The target is a bacterial VOC domain-containing protein.

Target sequence: MILEQPEVGTGECHQEHSVIKGFQGIIISTDDLTRLLPFYKDTLGLGTQMESNGFVVLGGGQIALGLHSQVRGKSRDPNRVIVNLNVDDCQAEYERLSGMGVEFIRKPSKEAPDLKIATFLDPDGNTLQLFEWV

Starting minibinder: RELTATENEGVLRGEINGAAVTVVLERRDGVIKAKIYASAPVSDALLDQFMFEAFREFARANQ

Computed backbone of the complex, before any changes:
């Protein structure tokens, strides 16, 4: 039995031969895992799949946090890469996270007829969004 | 690179820019615990990518 992983916005890819086999995930680099890991693991509640002393895999295997000695401080341009997270109820999750002190830069709003989003920052200033598909 | 694995233990071996790299994996309490070793300095980004591949290969091999 193959359980389908969530894939966002894939179109009609059946008709093309592709060298790229799919999306593996993202690595979020930080100079301080003690700052970032509790946010992803405890505040956001993402399940942990793999642990090591400088690299943690979360969110079903699609998000990793990496300790990088050459990364410095907070994100300089948080809008270059935006991490989208599926939720069943954007307003409810916004209220929960906002109540825990998470910094939202965009409150829940309709982005498209079938999409409600909210935008927030992690402790390093990286941008994430709650995505509720209708 | 090459993964040698049983249900709960695995070793992924490879090479990055001339350095031998080894990831040792162990499944404990539903979570994979991993350690990475390199014979010479390798950039953090390349080690992270190798570690991510080790996770994926080990998780798949035990299905």
């Amino acid at each position: 039995m193959i359980l389908e992983q969530p894939e966002v916005g894939t179109g009609e890819c059946h008709q093309e031969h592709s060298v790229i086999k799919g999306f593996q995930g993202i690595i979020i680099s930080t100079d301080d895992l003690t700052r970032l890991l509790p946010f992803y693991k405890d505040t956001l509640g993402l399940g942990t799949q793999m642990e090591s002393n400088g690299f943690v895999v979360l969110g079903g295997g699609q998000i990793a946090l990496g300790l990088h000695s050459q990364v410095r401080g907070k994100s300089r341009d948080p809008n270059r890469v935006i991490v989208n997270l599926n939720v069943d109820d954007c307003q409810a999750e916004y209220e929960r996270l906002s109540g825990m002190g998470v910094e939202f830069i965009r409150k829940p709003s309709k982005e498209a007829p079938d999409l409600k989003i909210a935008t927030f920052l992690d402790p390093d200033g990286n941008t994430l969004q709650l995505f509720e598909w209708v | 690179r090459e993964l040698t694995a049983t249900e709960n233990e695995g070793v992924l071996r490879g090479e990055i820019n001339g350095a031998a790299v080894t990831v040792v994996l162990e499944r404990r309490d539903g979570v994979i615990k991993a350690k990475i070793y390199a014979s010479a300095p390798v950039s953090d980004a390349l080690l992270d990518q190798f570690m991510f591949e080790a996770f994926r290969e080990f998780a798949r091999a035990n299905q």

All the structures and binding outcomes that follow are predictions made by a model, and none has been measured.

We begin with I32L and R56V, a mutant that underperforms the starting design badly in silico. The binder's Ile32, on its fourth strand, normally makes backbone hydrogen bonds with the target's Gln49 and Glu51 and leans against Met50. Arg56, on the binder's helix, rests on target Gln24. The mutant cannot be placed reliably on the target, so there are no new contacts to read. The starting design remains the current lead.

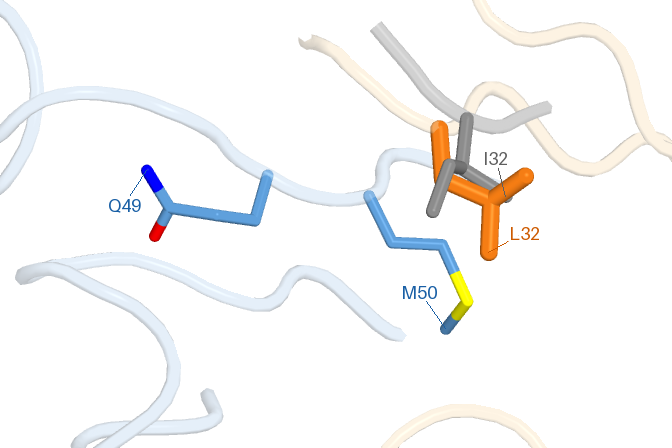
I32L beside target Gln49 and Met50, with the old side chain in gray, the new one in orange and target residues in blue. In every panel, a dashed line is a polar contact in that particular model; some don't hold up in repeat predictions, and the text doesn't count them.

Pair R56V with E53D instead, and predicted binding is essentially unchanged. Valine still reaches the target's Gln24, while shortening the binder's Glu53 gives up only a glancing contact with that residue. We keep neither substitution, but valine is evidently tolerated here, which casts suspicion on I32L in the previous mutant. Isoleucine branches close to the backbone and suits a strand better than leucine does.

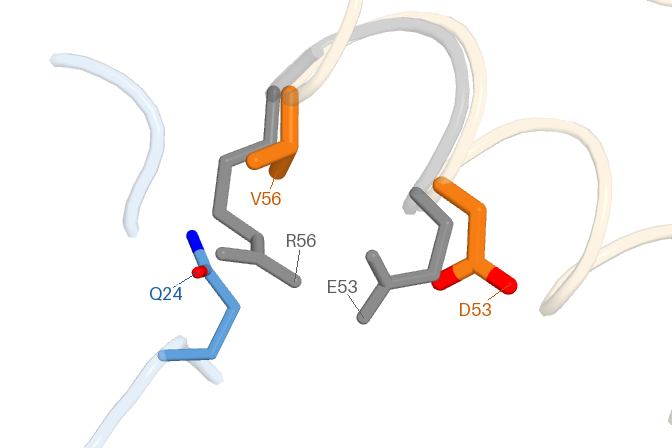
R56V and E53D, with target Gln24.

Next come D44E and M51L, which together outperform the current lead in silico. Both lie on the helix. The longer Glu44 keeps aspartate's hydrogen bonds to the target's Ser69 and its contact with His68, and now lies against Ser69 as well. Leu51 preserves methionine's packing on target Met50 and Phe55 and adds Ser52, while the binder's Ala34 gains a backbone hydrogen bond to that serine. The helix seems to sit more snugly, though we cannot divide the credit. Both substitutions are carried forward.

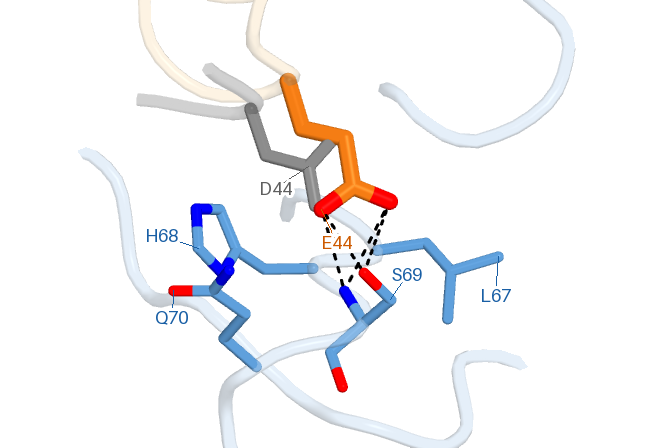
D44E, with target Leu67, His68, Ser69 and Gln70.

T4I makes no appreciable difference in silico. Position 4 is on the binder's first strand, and neither threonine nor isoleucine has a lasting contact with the target, so the extra hydrophobicity has no partner there. The current lead stands.

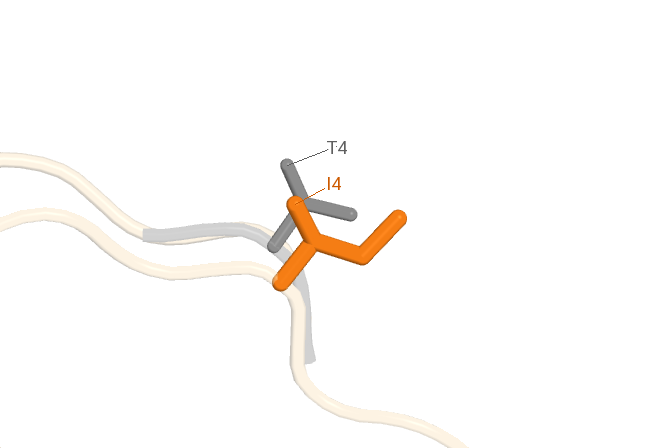
T4I, with no target residue near enough to be drawn.

The combination of L12F and R56Q is predicted to boost binding. Position 12, on the binder's second strand, stays clear of the target with either side chain. At 56, arginine packs against and hydrogen-bonds to target Gln24; glutamine keeps the packing and bonds to the backbones of Gln24 and Gly61. A neutral amide suits exposed backbone groups, but Phe12 could also be helping through the binder's own fold. This mutant becomes the current lead.

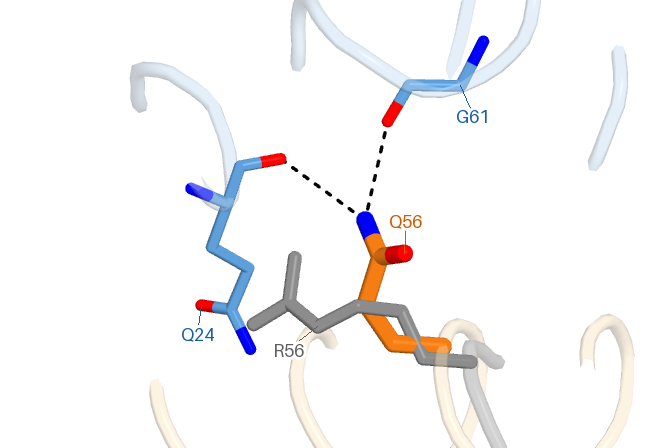
R56Q, with target Gln24 and Gly61.

With I32H and K33N, predicted binding is sharply diminished. His32 keeps the backbone pairing and the contact with target Met50, and even adds a hydrogen bond to the backbone of Gln49. Next door, the binder's Lys33 had a salt bridge to target Glu51, which the short, neutral asparagine only brushes. Losing that charge pair may be costly, and so may a polar ring against methionine. The extra hydrogen bond does not make up the difference, and we set the mutant aside.

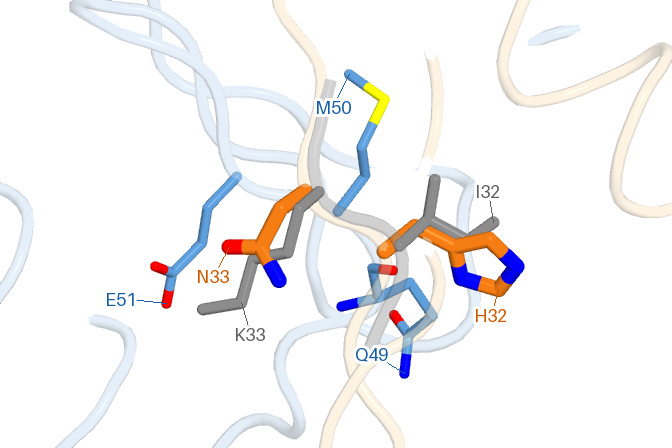
I32H and K33N, with target Gln49, Met50 and Glu51.

F55H, on its own, underperforms in silico. The binder's Phe55 extends from the helix over the target's Gln49, Met50, Val57 and Gly61. Histidine holds most of that patch but loses Gly61, and the binder's Gln56 loses its hydrogen bond to the same glycine. This largely nonpolar surface appears to prefer the bigger, greasier ring, so phenylalanine stays.

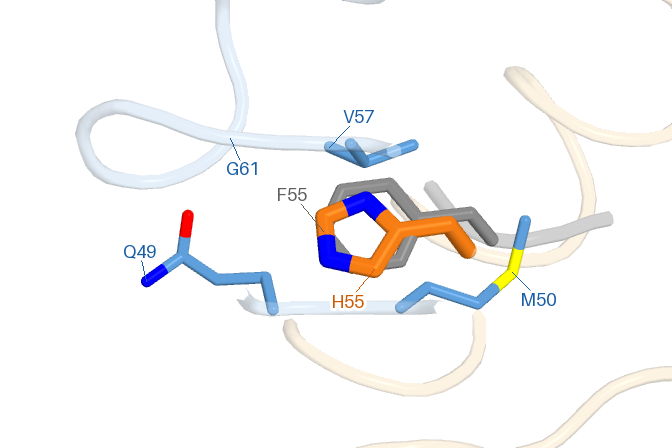
F55H, with target Gln49, Met50, Val57 and Gly61.

Now take E44Y with F52L, which is predicted to diminish binding severely. In the current lead, Glu44 hydrogen-bonds to target Ser69, and Phe52 nestles among the target's Gly25, Ile27, Phe55, Val57 and Ala64. Tyrosine removes the carboxylate, and leucine offers less to fill that hydrophobic patch. No dependable bound arrangement emerges to show which matters more, and both are dropped.

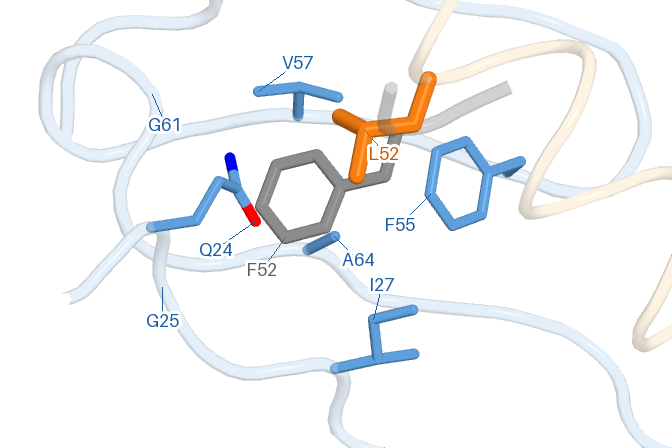
F52L, with target Gln24, Gly25, Ile27, Phe55, Val57, Gly61 and Ala64.

A45Q with D48I performs on a par with the current lead in silico. On the helix, Gln45 packs against target His68, which alanine only grazed. Ile48 keeps aspartate's contact with target Phe55 and adds Gly66, and the binder's Phe52 picks up Gln24. More contact brings no evident gain here, and we move on without them.

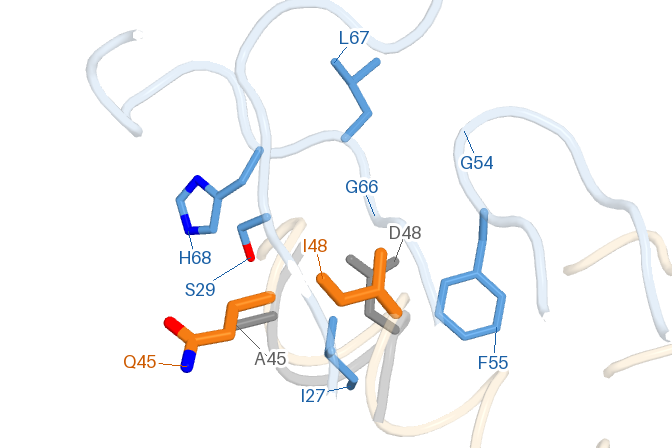
D48I and A45Q, with target residues including Ile27, Phe55, Gly66 and His68.

L51Y and F52H together underperform by a wide margin in silico. Tyr51 retains leucine's neighbours and hydrogen-bonds to target Ser52, but the binder's Ala34 loses its bond to that serine, and Gln56 trades its bond to target Gly61 for one to Gln24. His52 touches only the target's Gln24 and Phe55, abandoning Gly25, Ile27, Val57 and Ala64. Vacating that nonpolar patch is the likeliest cause, although tyrosine's bulk may contribute. Neither is retained.

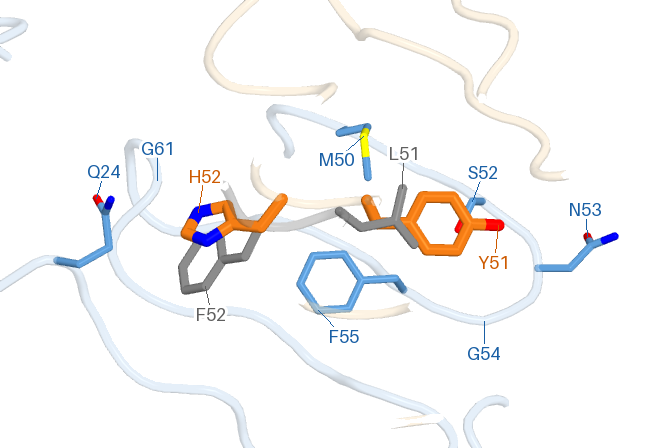
F52H and L51Y, with target residues including Gln24, Met50, Ser52 and Phe55.

The single substitution D48N is predicted to boost binding. Asparagine lies against target Phe55 just as aspartate did, and adds a hydrogen bond to the backbone of Leu67. The two side chains are nearly the same shape, but the amide can donate a hydrogen bond and the carboxylate cannot. Since the uncharged isoleucine brought no gain alongside A45Q, that bond seems a better explanation than charge removal alone. Asn48 joins the current lead.

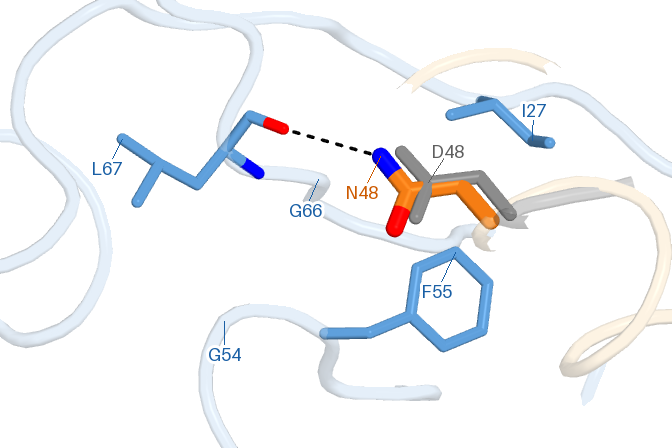
D48N, with target Ile27, Gly54, Phe55, Gly66 and Leu67.

For V31R with F52Q, the prediction is greatly diminished binding, with no trustworthy placement on the target. The binder's Val31 had rested against target Glu51, so arginine might seem a natural partner. But glutamine puts a polar amide where Phe52 met hydrophobic side chains, which plausibly outweighs any such attraction. We keep the current lead.

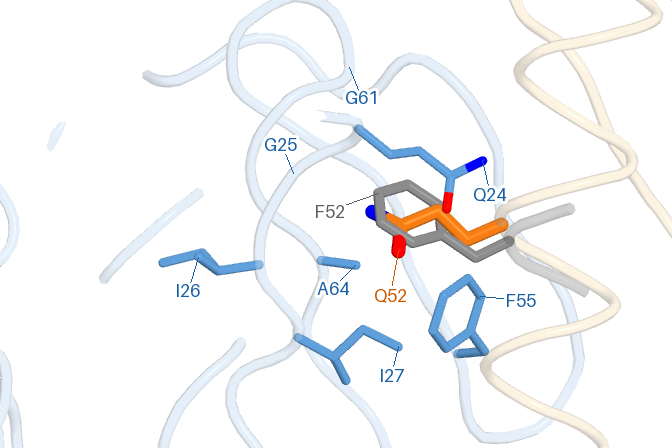
F52Q, with target residues including Gly25, Ile27, Phe55 and Ala64.

L25K with G30A underperforms in silico. Leu25, on the binder's third strand, only skims target Met50, and lysine loses even that. In the binder's loop, Ala30 brushes target Gln49 where glycine brushed Thr48. The effects show up elsewhere: the binder's Val31, Lys33 and Asn48 gain packing, but Leu51 leaves target Met50 and Ser52, and Ala34 loses its bond to Ser52. Perhaps the fold that presents the strand and helix has shifted. Both substitutions are discarded.

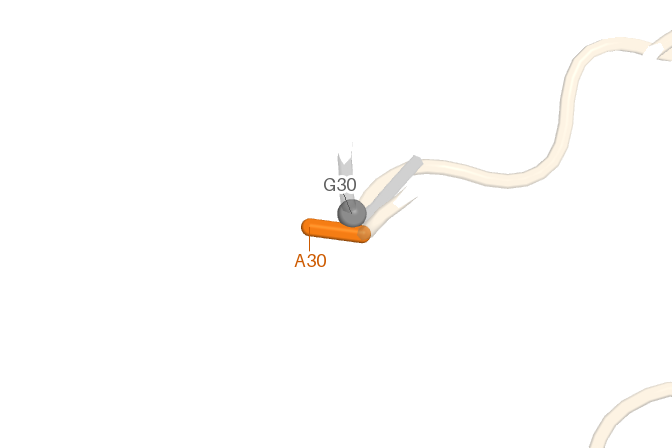
G30A, with no target residue close enough to appear.

Combining I32R and N48S is predicted to diminish binding drastically. Arginine brings a long, charged chain to the strand position beside target Met50, and serine may be too short to reproduce asparagine's bond to target Leu67. The model finds no convincing complex, so either could be responsible, and the current lead is unchanged.

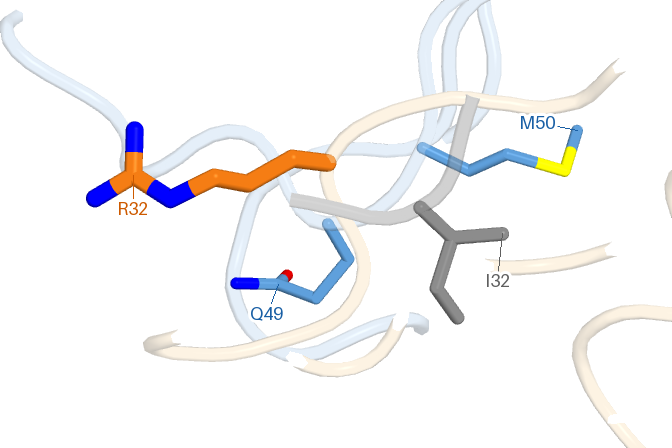
I32R, with target Gln49 and Met50.

I32V plus F55M underperforms the current lead in silico. Val32 preserves isoleucine's backbone pairing and its contact with target Met50. The binder's Met55 still meets the target's Gln49 and Met50 but lets go of Val57 and Gly61. The visible loss is at 55, suggesting that a flexible chain covers this patch less well than a flat ring, though valine may cost something too. We adopt neither.

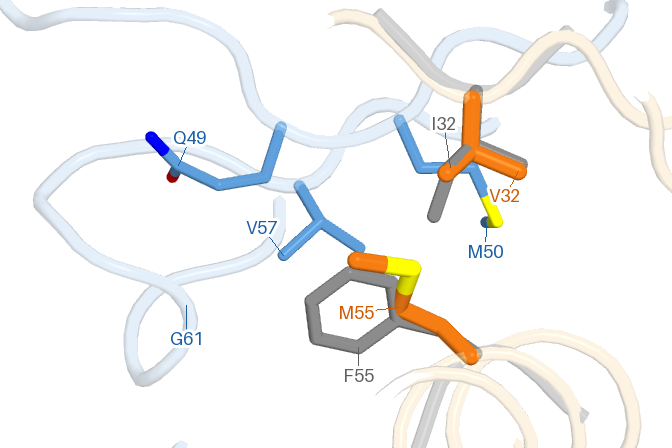
F55M and I32V, with target Gln49, Met50, Val57 and Gly61.

K35R with Q56F leaves predicted binding about where it was. On the binder's fourth strand, arginine skirts target Ser52 as lysine did, and Phe56 packs on target Gln24 as glutamine did. Position 56 thus accepts very different side chains, which cautions against giving glutamine's hydrogen bonds too much credit. The current lead stays.

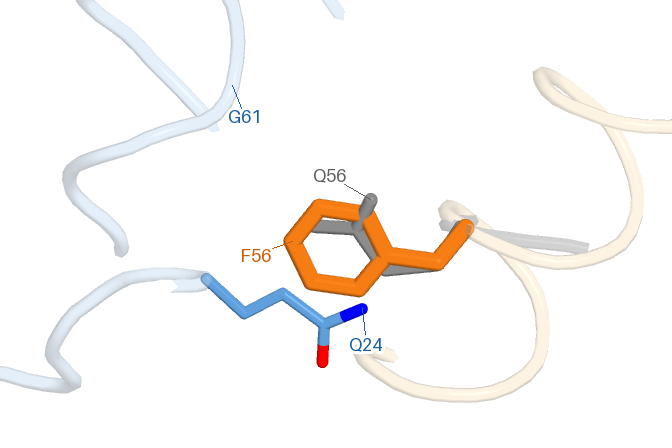
Q56F, with target Gln24 and Gly61.

When L25N is joined with F55K, the mutant heavily underperforms in silico and has no reliable bound position. Lysine replaces the ring that covered target Met50 and Val57 with a charged chain, and asparagine may unsettle the binder's third strand, where leucine had little target contact. Both put polar groups in place of hydrophobic ones, and neither goes forward.

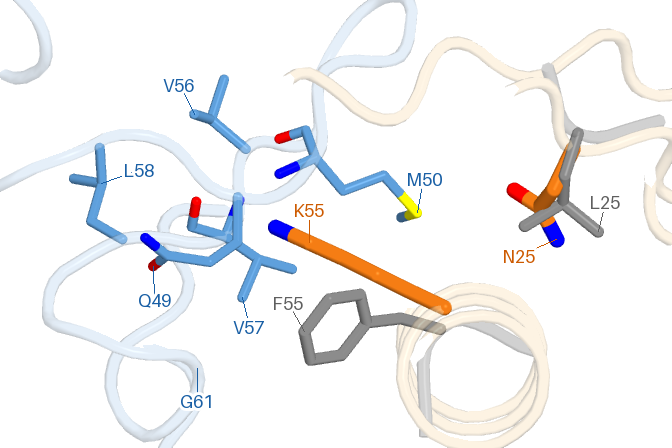
F55K and L25N, overlaid on the current lead's pose, with target residues including Gln49, Met50, Val57 and Gly61.

K33E with F52L is predicted to diminish binding. Glu33 turns the salt bridge with target Glu51 into a faint encounter between like charges. Leu52 keeps the target's Gly25, Ile27 and Phe55 and adds Gln24, but falls short of Val57 and Ala64. Each change offers a plausible reason for the decline, and both are left behind.

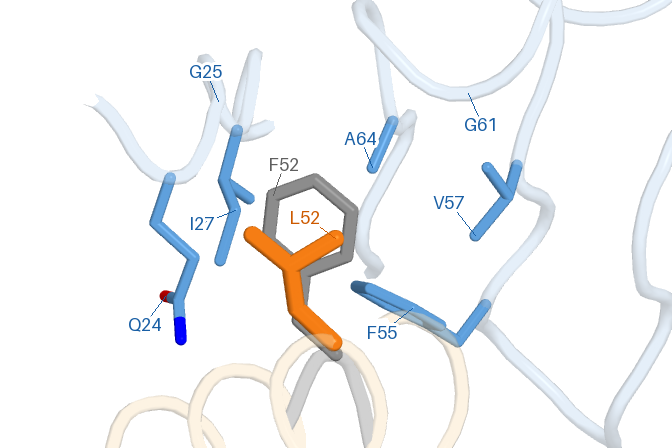
F52L, with target Gln24, Gly25, Ile27, Phe55, Val57, Gly61 and Ala64.

I32V with F52W underperforms in silico. Val32 again holds the strand contacts. Trp52 reaches target Ile26 but loses Val57, while the binder's Leu51 comes off target Met50 and its Phe55 comes off Gly61. The larger ring may be displacing the helix, although valine, never tried alone, could share the blame. The current lead holds.

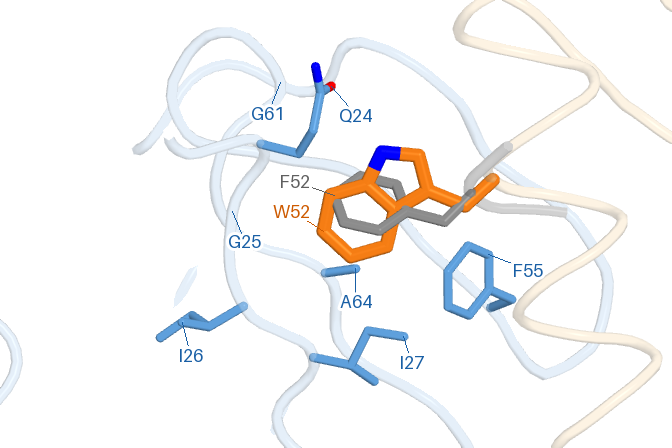
F52W, with target residues including Gly25, Ile26, Ile27, Phe55 and Ala64.

The best design overall therefore carries L12F, D44E, D48N, M51L and R56Q, and it far outperforms the starting design in silico, with a confidently modelled interface.

Final minibinder: RELTATENEGVFRGEINGAAVTVVLERRDGVIKAKIYASAPVSEALLNQFLFEAFQEFARANQ

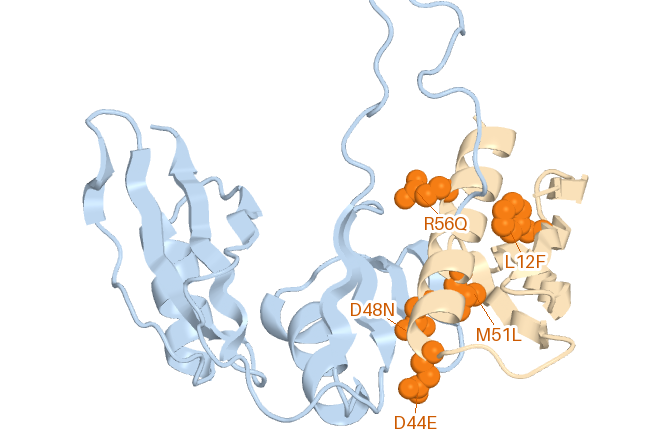
The final complex, with the target in pale blue, the binder in pale orange and side chains that differ from the start as orange spheres.

So what does this target want? The predictions favor a binder strand whose Ile32 and Ala34 pair through their backbones with the target's strand from Gln49 to Ser52, with Lys33 supplying a positive charge opposite target Glu51. On the helix, they favor Leu51 against target Met50 and Phe55, phenylalanine at 52 in the patch around target Ile27, Val57 and Ala64, and phenylalanine at 55 over target Met50, Val57 and Gly61. Around that hydrophobic centre, they favor a glutamate at 44 for target Ser69 and an amide at 48 for the backbone of target Leu67. Binder position 56 is permissive, and 4 appears to matter little.

The predictions argue against polar, smaller or bulkier replacements for Phe52, against giving up Phe55 or the charge of Lys33, and against disturbing Ile32 or the binder's Leu25 and Gly30. Apart from F55H, those warnings come from paired substitutions, so they are firmer as a pattern than for any one residue.